The target was the small subunit of exodeoxyribonuclease 7, a DNA-degrading enzyme, from Acidobacteriota. Its binding site was a mostly helical surface mixing hydrophobic and charged side chains, with loop residues that included the start of the chain.

Target sequence: MPTFEENLKALETVVEQLERGDLPLEDSVKLFEQGMALSAACKQDLEAAEGKLQVLMKQQNGKMEAKDLNLE

The binder was a nanobody, numbered sequentially along its chain, and it began as: QVQLVESGGGLVQAGGSLRLSCAASESTRSAYAMGWFRQAPGPEREFVATINLISGITYYRNSVKGRFTISRDNAKNTVYLQMNNMKPEDTAVYYCAAFDTPNSYDPNLAAYWGQGTQVTVSS

Folding the sequences together gives this model.
């Protein structure tokens, strides 16, 4: 699975290519679809990280030590 | 109908190099990506490398990063896998795949498969 950082860099590349505006329309649509897929993957990784932080904060509020969580 | 034909497999000594080719029978501009998967003796085809045919963005399996390079020649409808510093664990049947979705690292999403080419790395 590509990492969050790999997907974010790929998304930046896709945006730069779209901004150049030198592709045929059909290719631009496919590139935009790749960008949407990359954005969704990045969003999914951020939501997983937020969920881990909420678990850690709940455990601290309950006077419990944070448990090891695997975000991979 | 798109047909994918792999070539370039064979026997190589550890540390050696081999270059695989995957030629498509017609333009792959309707596809999003092409990539390479491999199957050693055992259960599953594993992802090796992929390239998006529009953006040129590549992904690699971690164990091949720095050793393998995927590239494309759109004029020839051909994708290449340059394999350097090969190791016995690279021994497998290598399959070319084409994808009509942006996700090109999941073998269950491949739209087309080649027949495979054997790569054997001797120690």
């Amino acid at each position: 699975m590509p990492t969050f950082e790999e997907n974010l860099k790929a998304l930046e590349t896709v945006v730069e290519q779209l901004e150049r505006g030198d592709l045929p329309l059909e290719d631009s649509v496919k590139l935009f679809e790749q960008g949407m897929a990359l954005s969704a993957a990045c969003k999914q990784d951020l939501e997983a990280a937020e969920g881990k932080l909420q678990v850690l904060m709940k455990q601290q509020n309950g006077k419990m030590e944070a448990k090891d969580l695997n975000l991979e | 109908q798109v047909q994918l034909v792999e070539s370039g497999g064979g026997l190589v000594q550890a540390g050696g190099s081999l270059r695989l080719s995957c030629a498509a029978s017609e333009s792959t501009r309707s596809a999003y990506a092409m990539g390479w998967f491999r199957q050693a003796p055992g259960p599953e085809r594993e992802f090796v490398a992929t390239i998006n045919l529009i953006s040129g963005i590549t992904y690699y399996r971690n164990s091949v990063k720095g050793r393998f390079t995927i590239s494309r020649d759109n004029a020839k409808n051909t994708v290449y896998l340059q394999m350097n510093n090969m190791k016995p664990e690279d021994t497998a049947v290598y399959y070319c795949a084409a994808f009509d979705t942006p996700n090109s690292y999941d073998p269950n999403l491949a739209a087309y498969w080649g027949q495979g080419t054997q790569v054997t790395v001797s120690s």

All structures and outcomes were computed, with each substitution's effect inferred from a model's assessment of the interface rather than measured.

## Round 1: position 52

The first substitution was N to W at position 52 in the binder's CDR2, where asparagine hydrogen-bonded to and packed against target Q34. According to the model, it likely enhanced binding, and it was carried forward. W52 kept the packing without the hydrogen bond, suggesting that a broad ring against Q34 was worth more than that polar link.

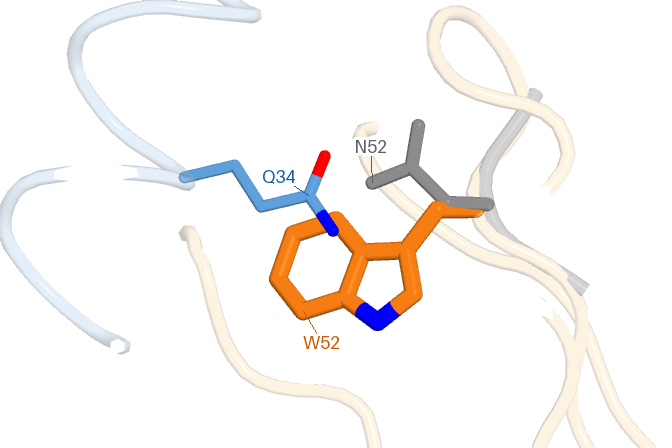
N to W at position 52 beside target Q34, with the old side chain gray, the new one orange and target residues blue. Throughout, dashed lines are the polar contacts of just the one model drawn; the discussion ignores those that don't recur across predictions.

## Round 2: positions 31 and 100

A to F at position 31 (CDR1) came with D to R at position 100 (CDR3). A31 had grazed target K30, and D100 had no lasting contact. Predicted affinity went down, and both were dropped. Neither new residue gained a contact, while binder R29 and S55 lost hydrogen bonds to target K30 and Q34, respectively. These losses may have outweighed new contacts elsewhere with target Q34 and L38.

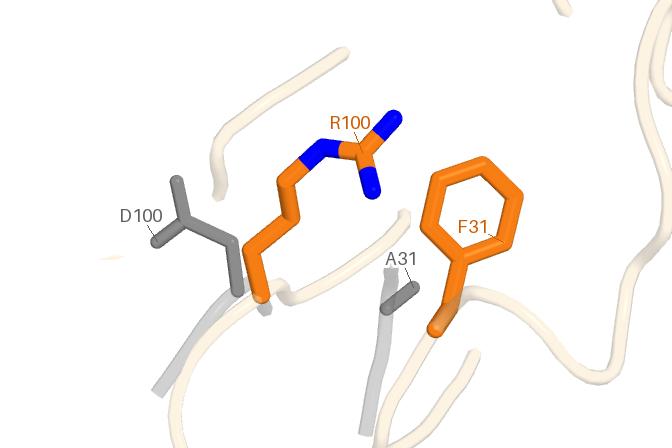
A to F at position 31 and D to R at position 100, with no target residue near enough to draw.

## Round 3: position 101

T to S at position 101 altered a CDR3 residue with no stable target contact. In the model, this made the binder less sticky toward the target, so threonine stayed. Serine made no stable contact either, leaving the result unexplained.

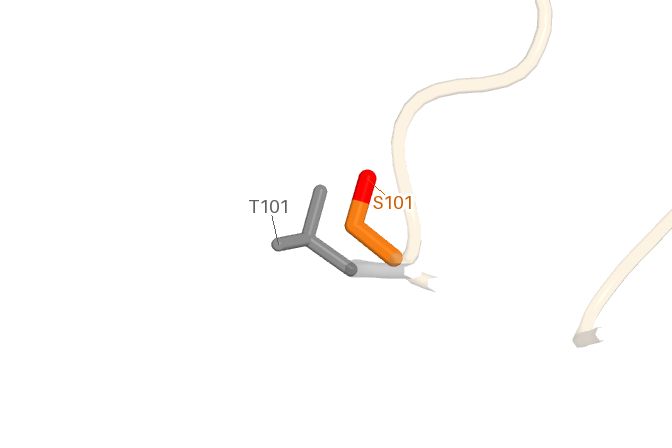
T to S at position 101, with no target residue near enough to draw.

## Round 4: position 104

S to P at position 104 changed another CDR3 residue that stood clear of the target. Binding was predicted to be better, and this became the running best. Proline also stood clear, but binder I54 picked up packing on target L31, and binder Y59 traded its hydrogen bond to N7 for packing and a backbone hydrogen bond at target M1. Proline restricts the backbone and may have steadied the loop.

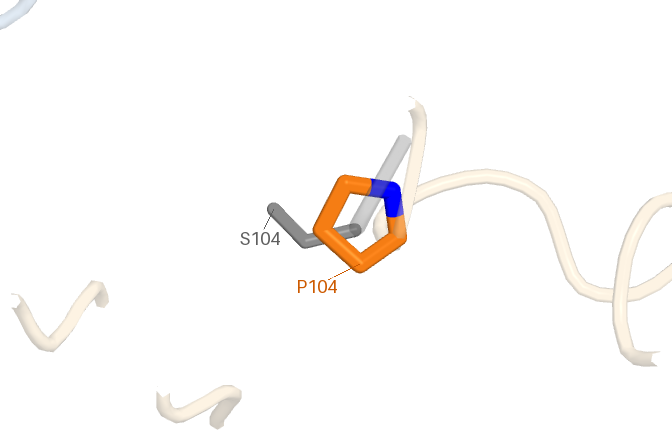
S to P at position 104, with no target residue near enough to draw.

## Round 5: position 54

I to L at position 54 replaced a CDR2 side chain resting on target D27 and L31. Against the running best, the computed outcome was negative for binding. Leucine, which was not kept, touched D27 and K30 but missed L31. Isoleucine branches nearer the backbone, and that shape probably suited this hydrophobic contact better.

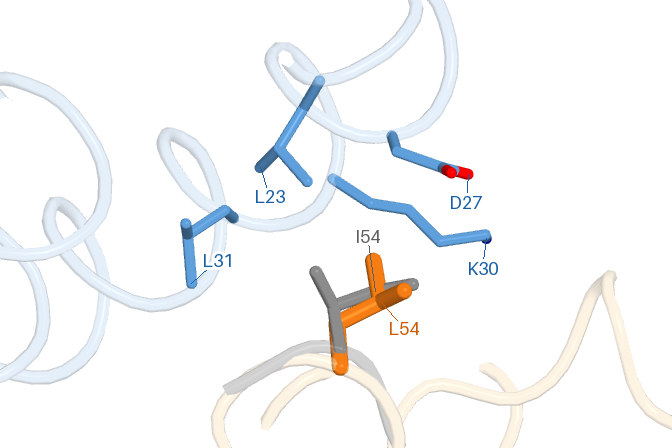
I to L at position 54 among target L23, D27, K30 and L31.

## Round 6: positions 100 and 110

D to R at position 100 was paired with A to P at position 110, both at CDR3 sites without steady target contact. The pair seemed inconsequential for predicted binding and was not adopted. Neither new residue engaged the target, consistent with the flat result.

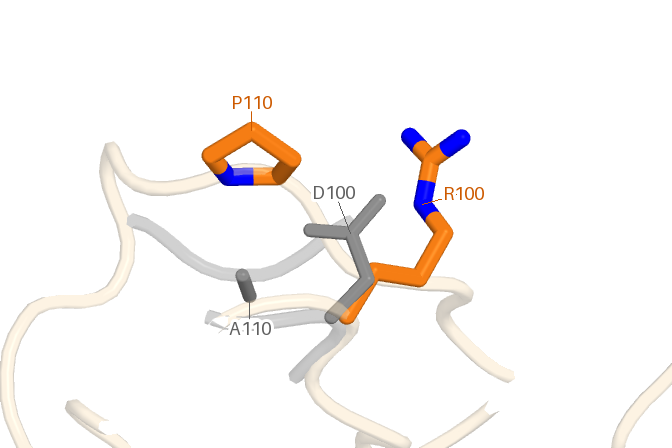
D to R at position 100 and A to P at position 110, with no target residue near enough to draw.

## Round 7: position 59

Y to A at position 59 removed a CDR2 tyrosine that packed on target M1, P2 and E6 and hydrogen-bonded to the M1 backbone. By the model's account, this likely had little effect on binding, and tyrosine stayed. Alanine only brushed P2, so the ring's contacts apparently contributed less than their extent suggested.

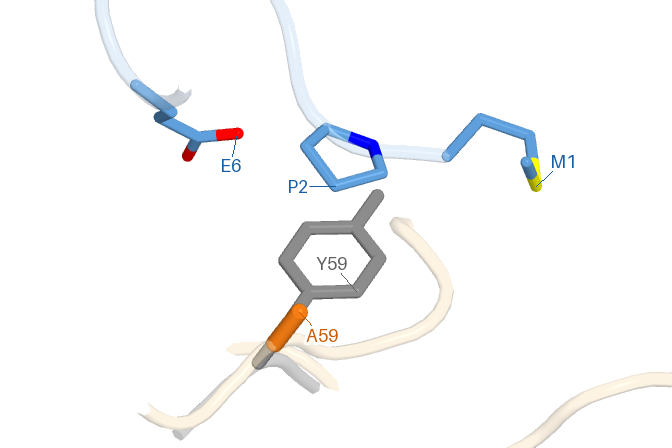
Y to A at position 59 near target M1, P2 and E6.

## Round 8: position 55

S to T at position 55 altered a CDR2 residue hydrogen-bonded to target Q34 and, through a backbone link, to Q17. Predicted affinity fell sharply, and serine was retained. Threonine lost both bonds and only skimmed V14, Q17, L31 and Q34, while binder I54 slipped from L31 to K30. There was probably no room for the added methyl group.

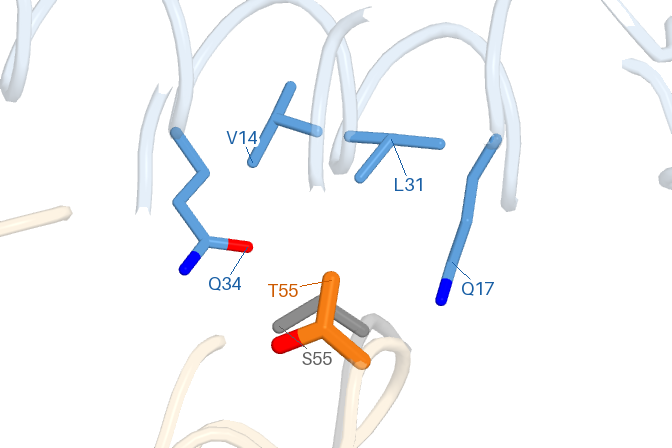
S to T at position 55 among target V14, Q17, L31 and Q34.

## Round 9: positions 31 and 32

A to F at position 31 was combined with Y to H at position 32 in CDR1. A31 had grazed target K30, while Y32 packed on K30 and E33 and hydrogen-bonded to E33. Together they made the modelled binder stickier, and both entered the running best. F31 still only grazed K30, and H32, another ring able to donate a hydrogen bond, reproduced tyrosine's contacts. The contacts did not explain the gain, and neither substitution could be credited alone.

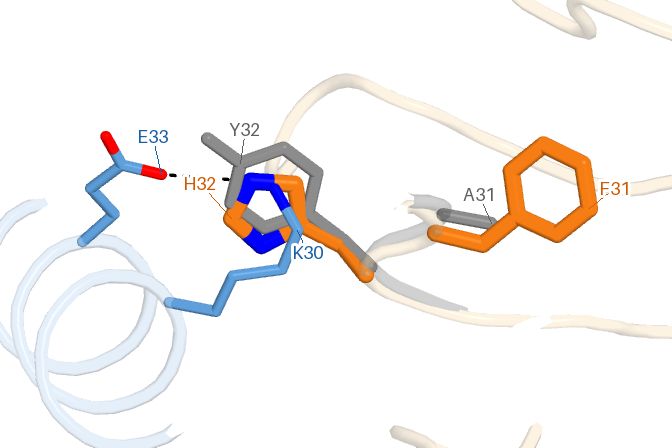
Y to H at position 32 and A to F at position 31, with target K30 and E33.

## Round 10: positions 59 and 105

Y to L at position 59 accompanied Y to F at position 105 (CDR3). Both tyrosines lay against target M1 and P2, with Y59 also touching E6 and bonding to the M1 backbone. Binding was expected to be poorer, so neither was kept. F105 preserved its packing, but L59 lost M1. Binder S30 also lost its backbone hydrogen bond to target K30, and binder I54 left L31, hinting at a wider shift.

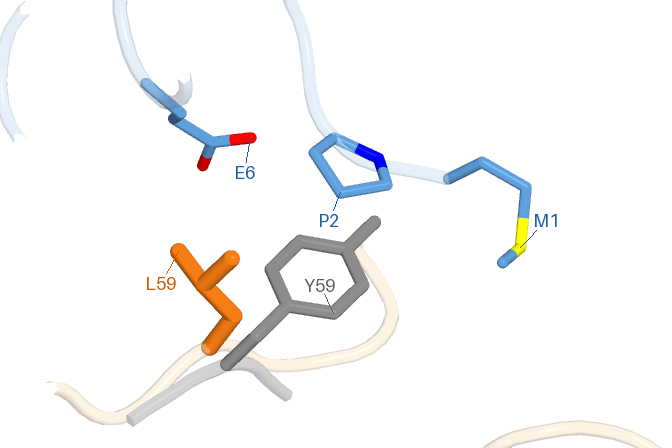
Y to L at position 59 beside target M1, P2 and E6.

## Round 11: position 57

I to H at position 57 replaced a CDR2 residue packed on target A10 and T13. The computed comparison with the running best was negative for binding, and isoleucine stayed. Histidine held A10 but lost T13, perhaps because a flat ring fitted this patch of small side chains less well.

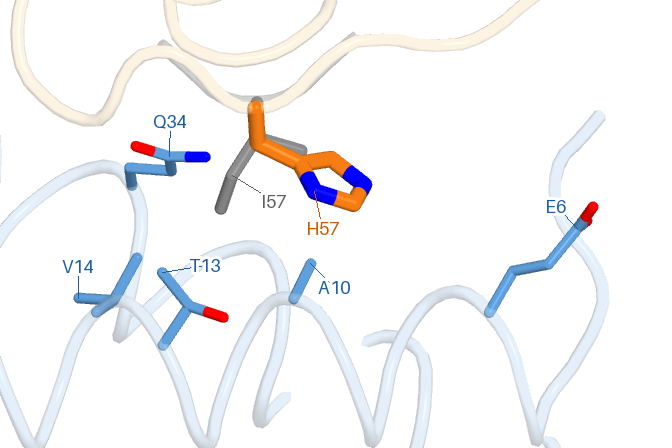
I to H at position 57 near target E6, A10, T13, V14 and Q34.

## Round 12: position 52

W to T at position 52 removed the ring lying on target Q34. This appeared strongly unfavorable to predicted binding and was discarded. Threonine still packed on Q34, but binder S30 lost its bond to K30 and binder Y59 let go of M1. Since tryptophan had also outperformed asparagine, its bulk probably helped seat the binder.

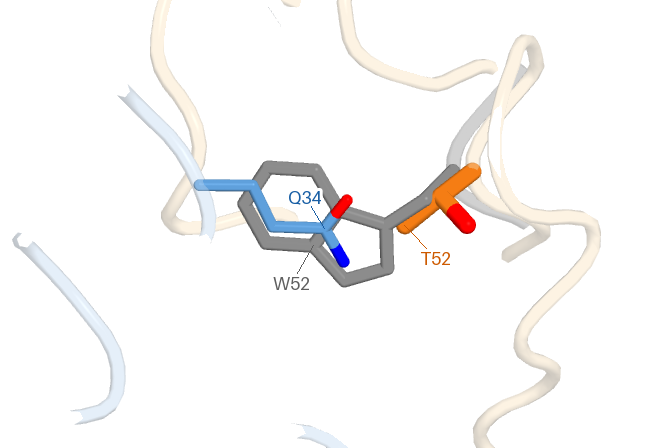
W to T at position 52 beside target Q34.

## Round 13: position 59

Y to L at position 59 was tried alone, replacing the tyrosine on target M1, P2 and E6. The model indicated that it likely diminished binding, and it was dropped. Leucine touched only P2, and the S30 bond to target K30 and I54 packing on target L31 vanished again. Because alanine had been tolerated, leucine's shape may have disturbed the fit more than the missing ring did.

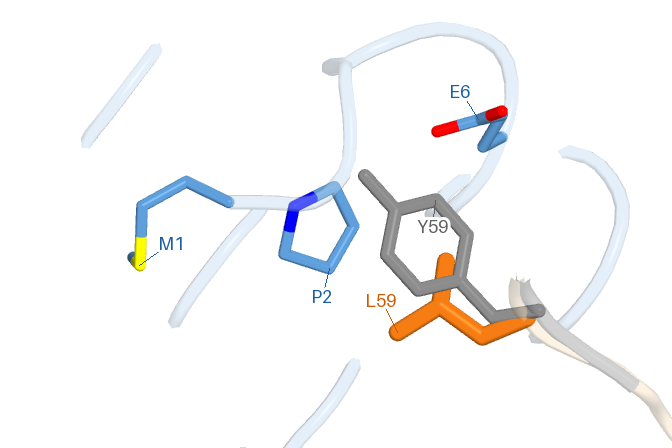
Y to L at position 59 near target M1, P2 and E6.

## Round 14: positions 32 and 59

H to E at position 32 came with Y to V at position 59. H32 had packed on target K30 and E33 and bonded to E33, while Y59 covered M1, P2 and E6. Predicted affinity dropped, and the running best stood. E32 kept K30 but brought its negative charge close to E33, and V59 reached only P2. Repulsion was a plausible cause, though valine may have contributed.

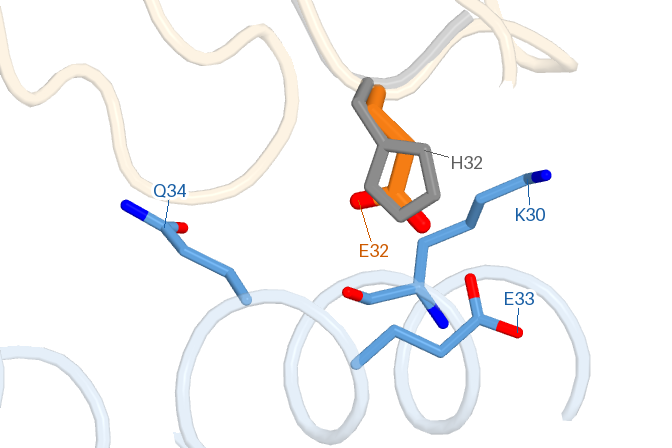
H to E at position 32 near target K30, E33 and Q34.

## Round 15: positions 30 and 57

S to W at position 30 (CDR1) was paired with I to F at position 57. S30 had a backbone hydrogen bond to target K30, and I57 sat on A10 and T13. The pair left the modelled binder far less sticky and was rejected. W30 kept the bond, whereas F57, like histidine earlier, lost T13. Either bulky ring could have been responsible.

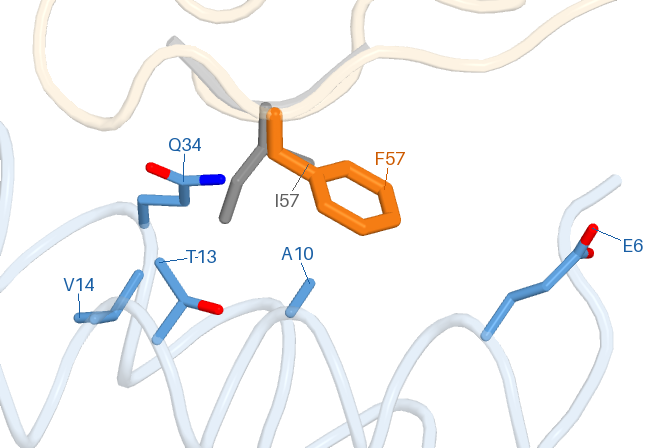
I to F at position 57 near target E6, A10, T13, V14 and Q34.

## Round 16: position 29

R to K at position 29 changed the CDR1 residue forming a salt bridge with target D27. Binding was predicted to be comparable, and arginine stayed. Lysine kept the bridge, suggesting that either positive side chain would serve.

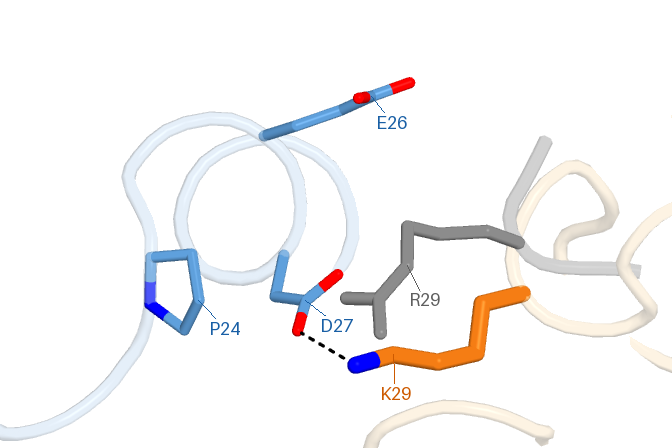
R to K at position 29 near target P24, E26 and D27.

## Round 17: position 105

Y to Q at position 105 replaced the ring packed on target M1 and P2. Relative to the running best, the computed result was negative for binding, so tyrosine remained. Glutamine kept only P2, and binder S30 lost its bond to K30. A flexible polar side chain probably covered this nonpolar spot less well.

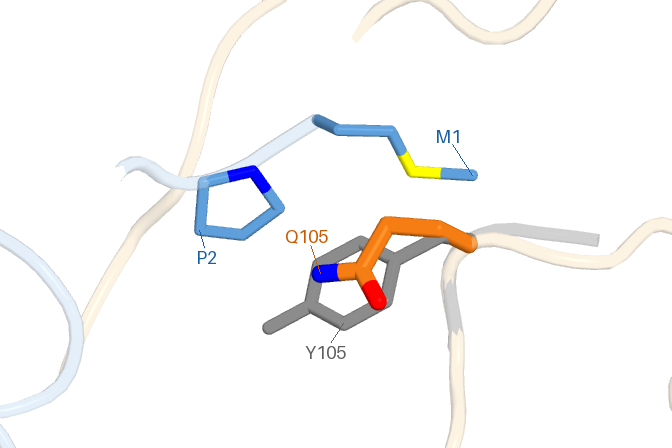
Y to Q at position 105 beside target M1 and P2.

## What the target wanted

The overall best design came from round 9 and carried F31, H32, W52 and P104. Its predicted binding was far better than the starting design's, with a confidently modelled interface.

Final sequence: QVQLVESGGGLVQAGGSLRLSCAASESTRSFHAMGWFRQAPGPEREFVATIWLISGITYYRNSVKGRFTISRDNAKNTVYLQMNNMKPEDTAVYYCAAFDTPNPYDPNLAAYWGQGTQVTVSS

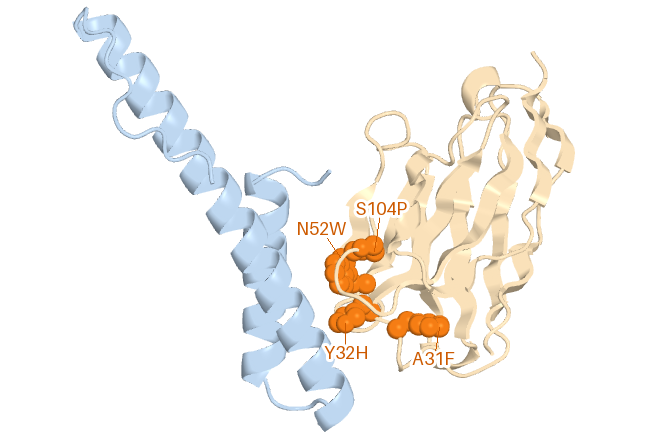
The final complex, with the target pale blue, the binder pale orange and side chains that differ from the start as orange spheres.

The predictions favored a closely fitted CDR2: bulky tryptophan at 52 against target Q34, isoleucine at 54 on D27 and L31, small serine at 55 bonding to Q17 and Q34, and isoleucine at 57 on A10 and T13. Around this core, they favored a positive residue at 29 facing target D27, a hydrogen-bonding ring at 32 beside E33 (histidine, together with F31), an aromatic ring at 105 over M1 and P2, and proline at 104 despite its lack of contact. Binder S30, K65 and P102 also met target K30, E6 and A37, respectively, but were never varied alone.

The predictions argued most strongly against threonine at 52 or 55. They also disfavored leucine at 54 or 59 (although 59 tolerated alanine), serine at 101 and glutamine at 105. Rings at 57 and a negative charge beside target E33 looked unpromising too, though phenylalanine at 57 and glutamate at 32 were tested only alongside other substitutions.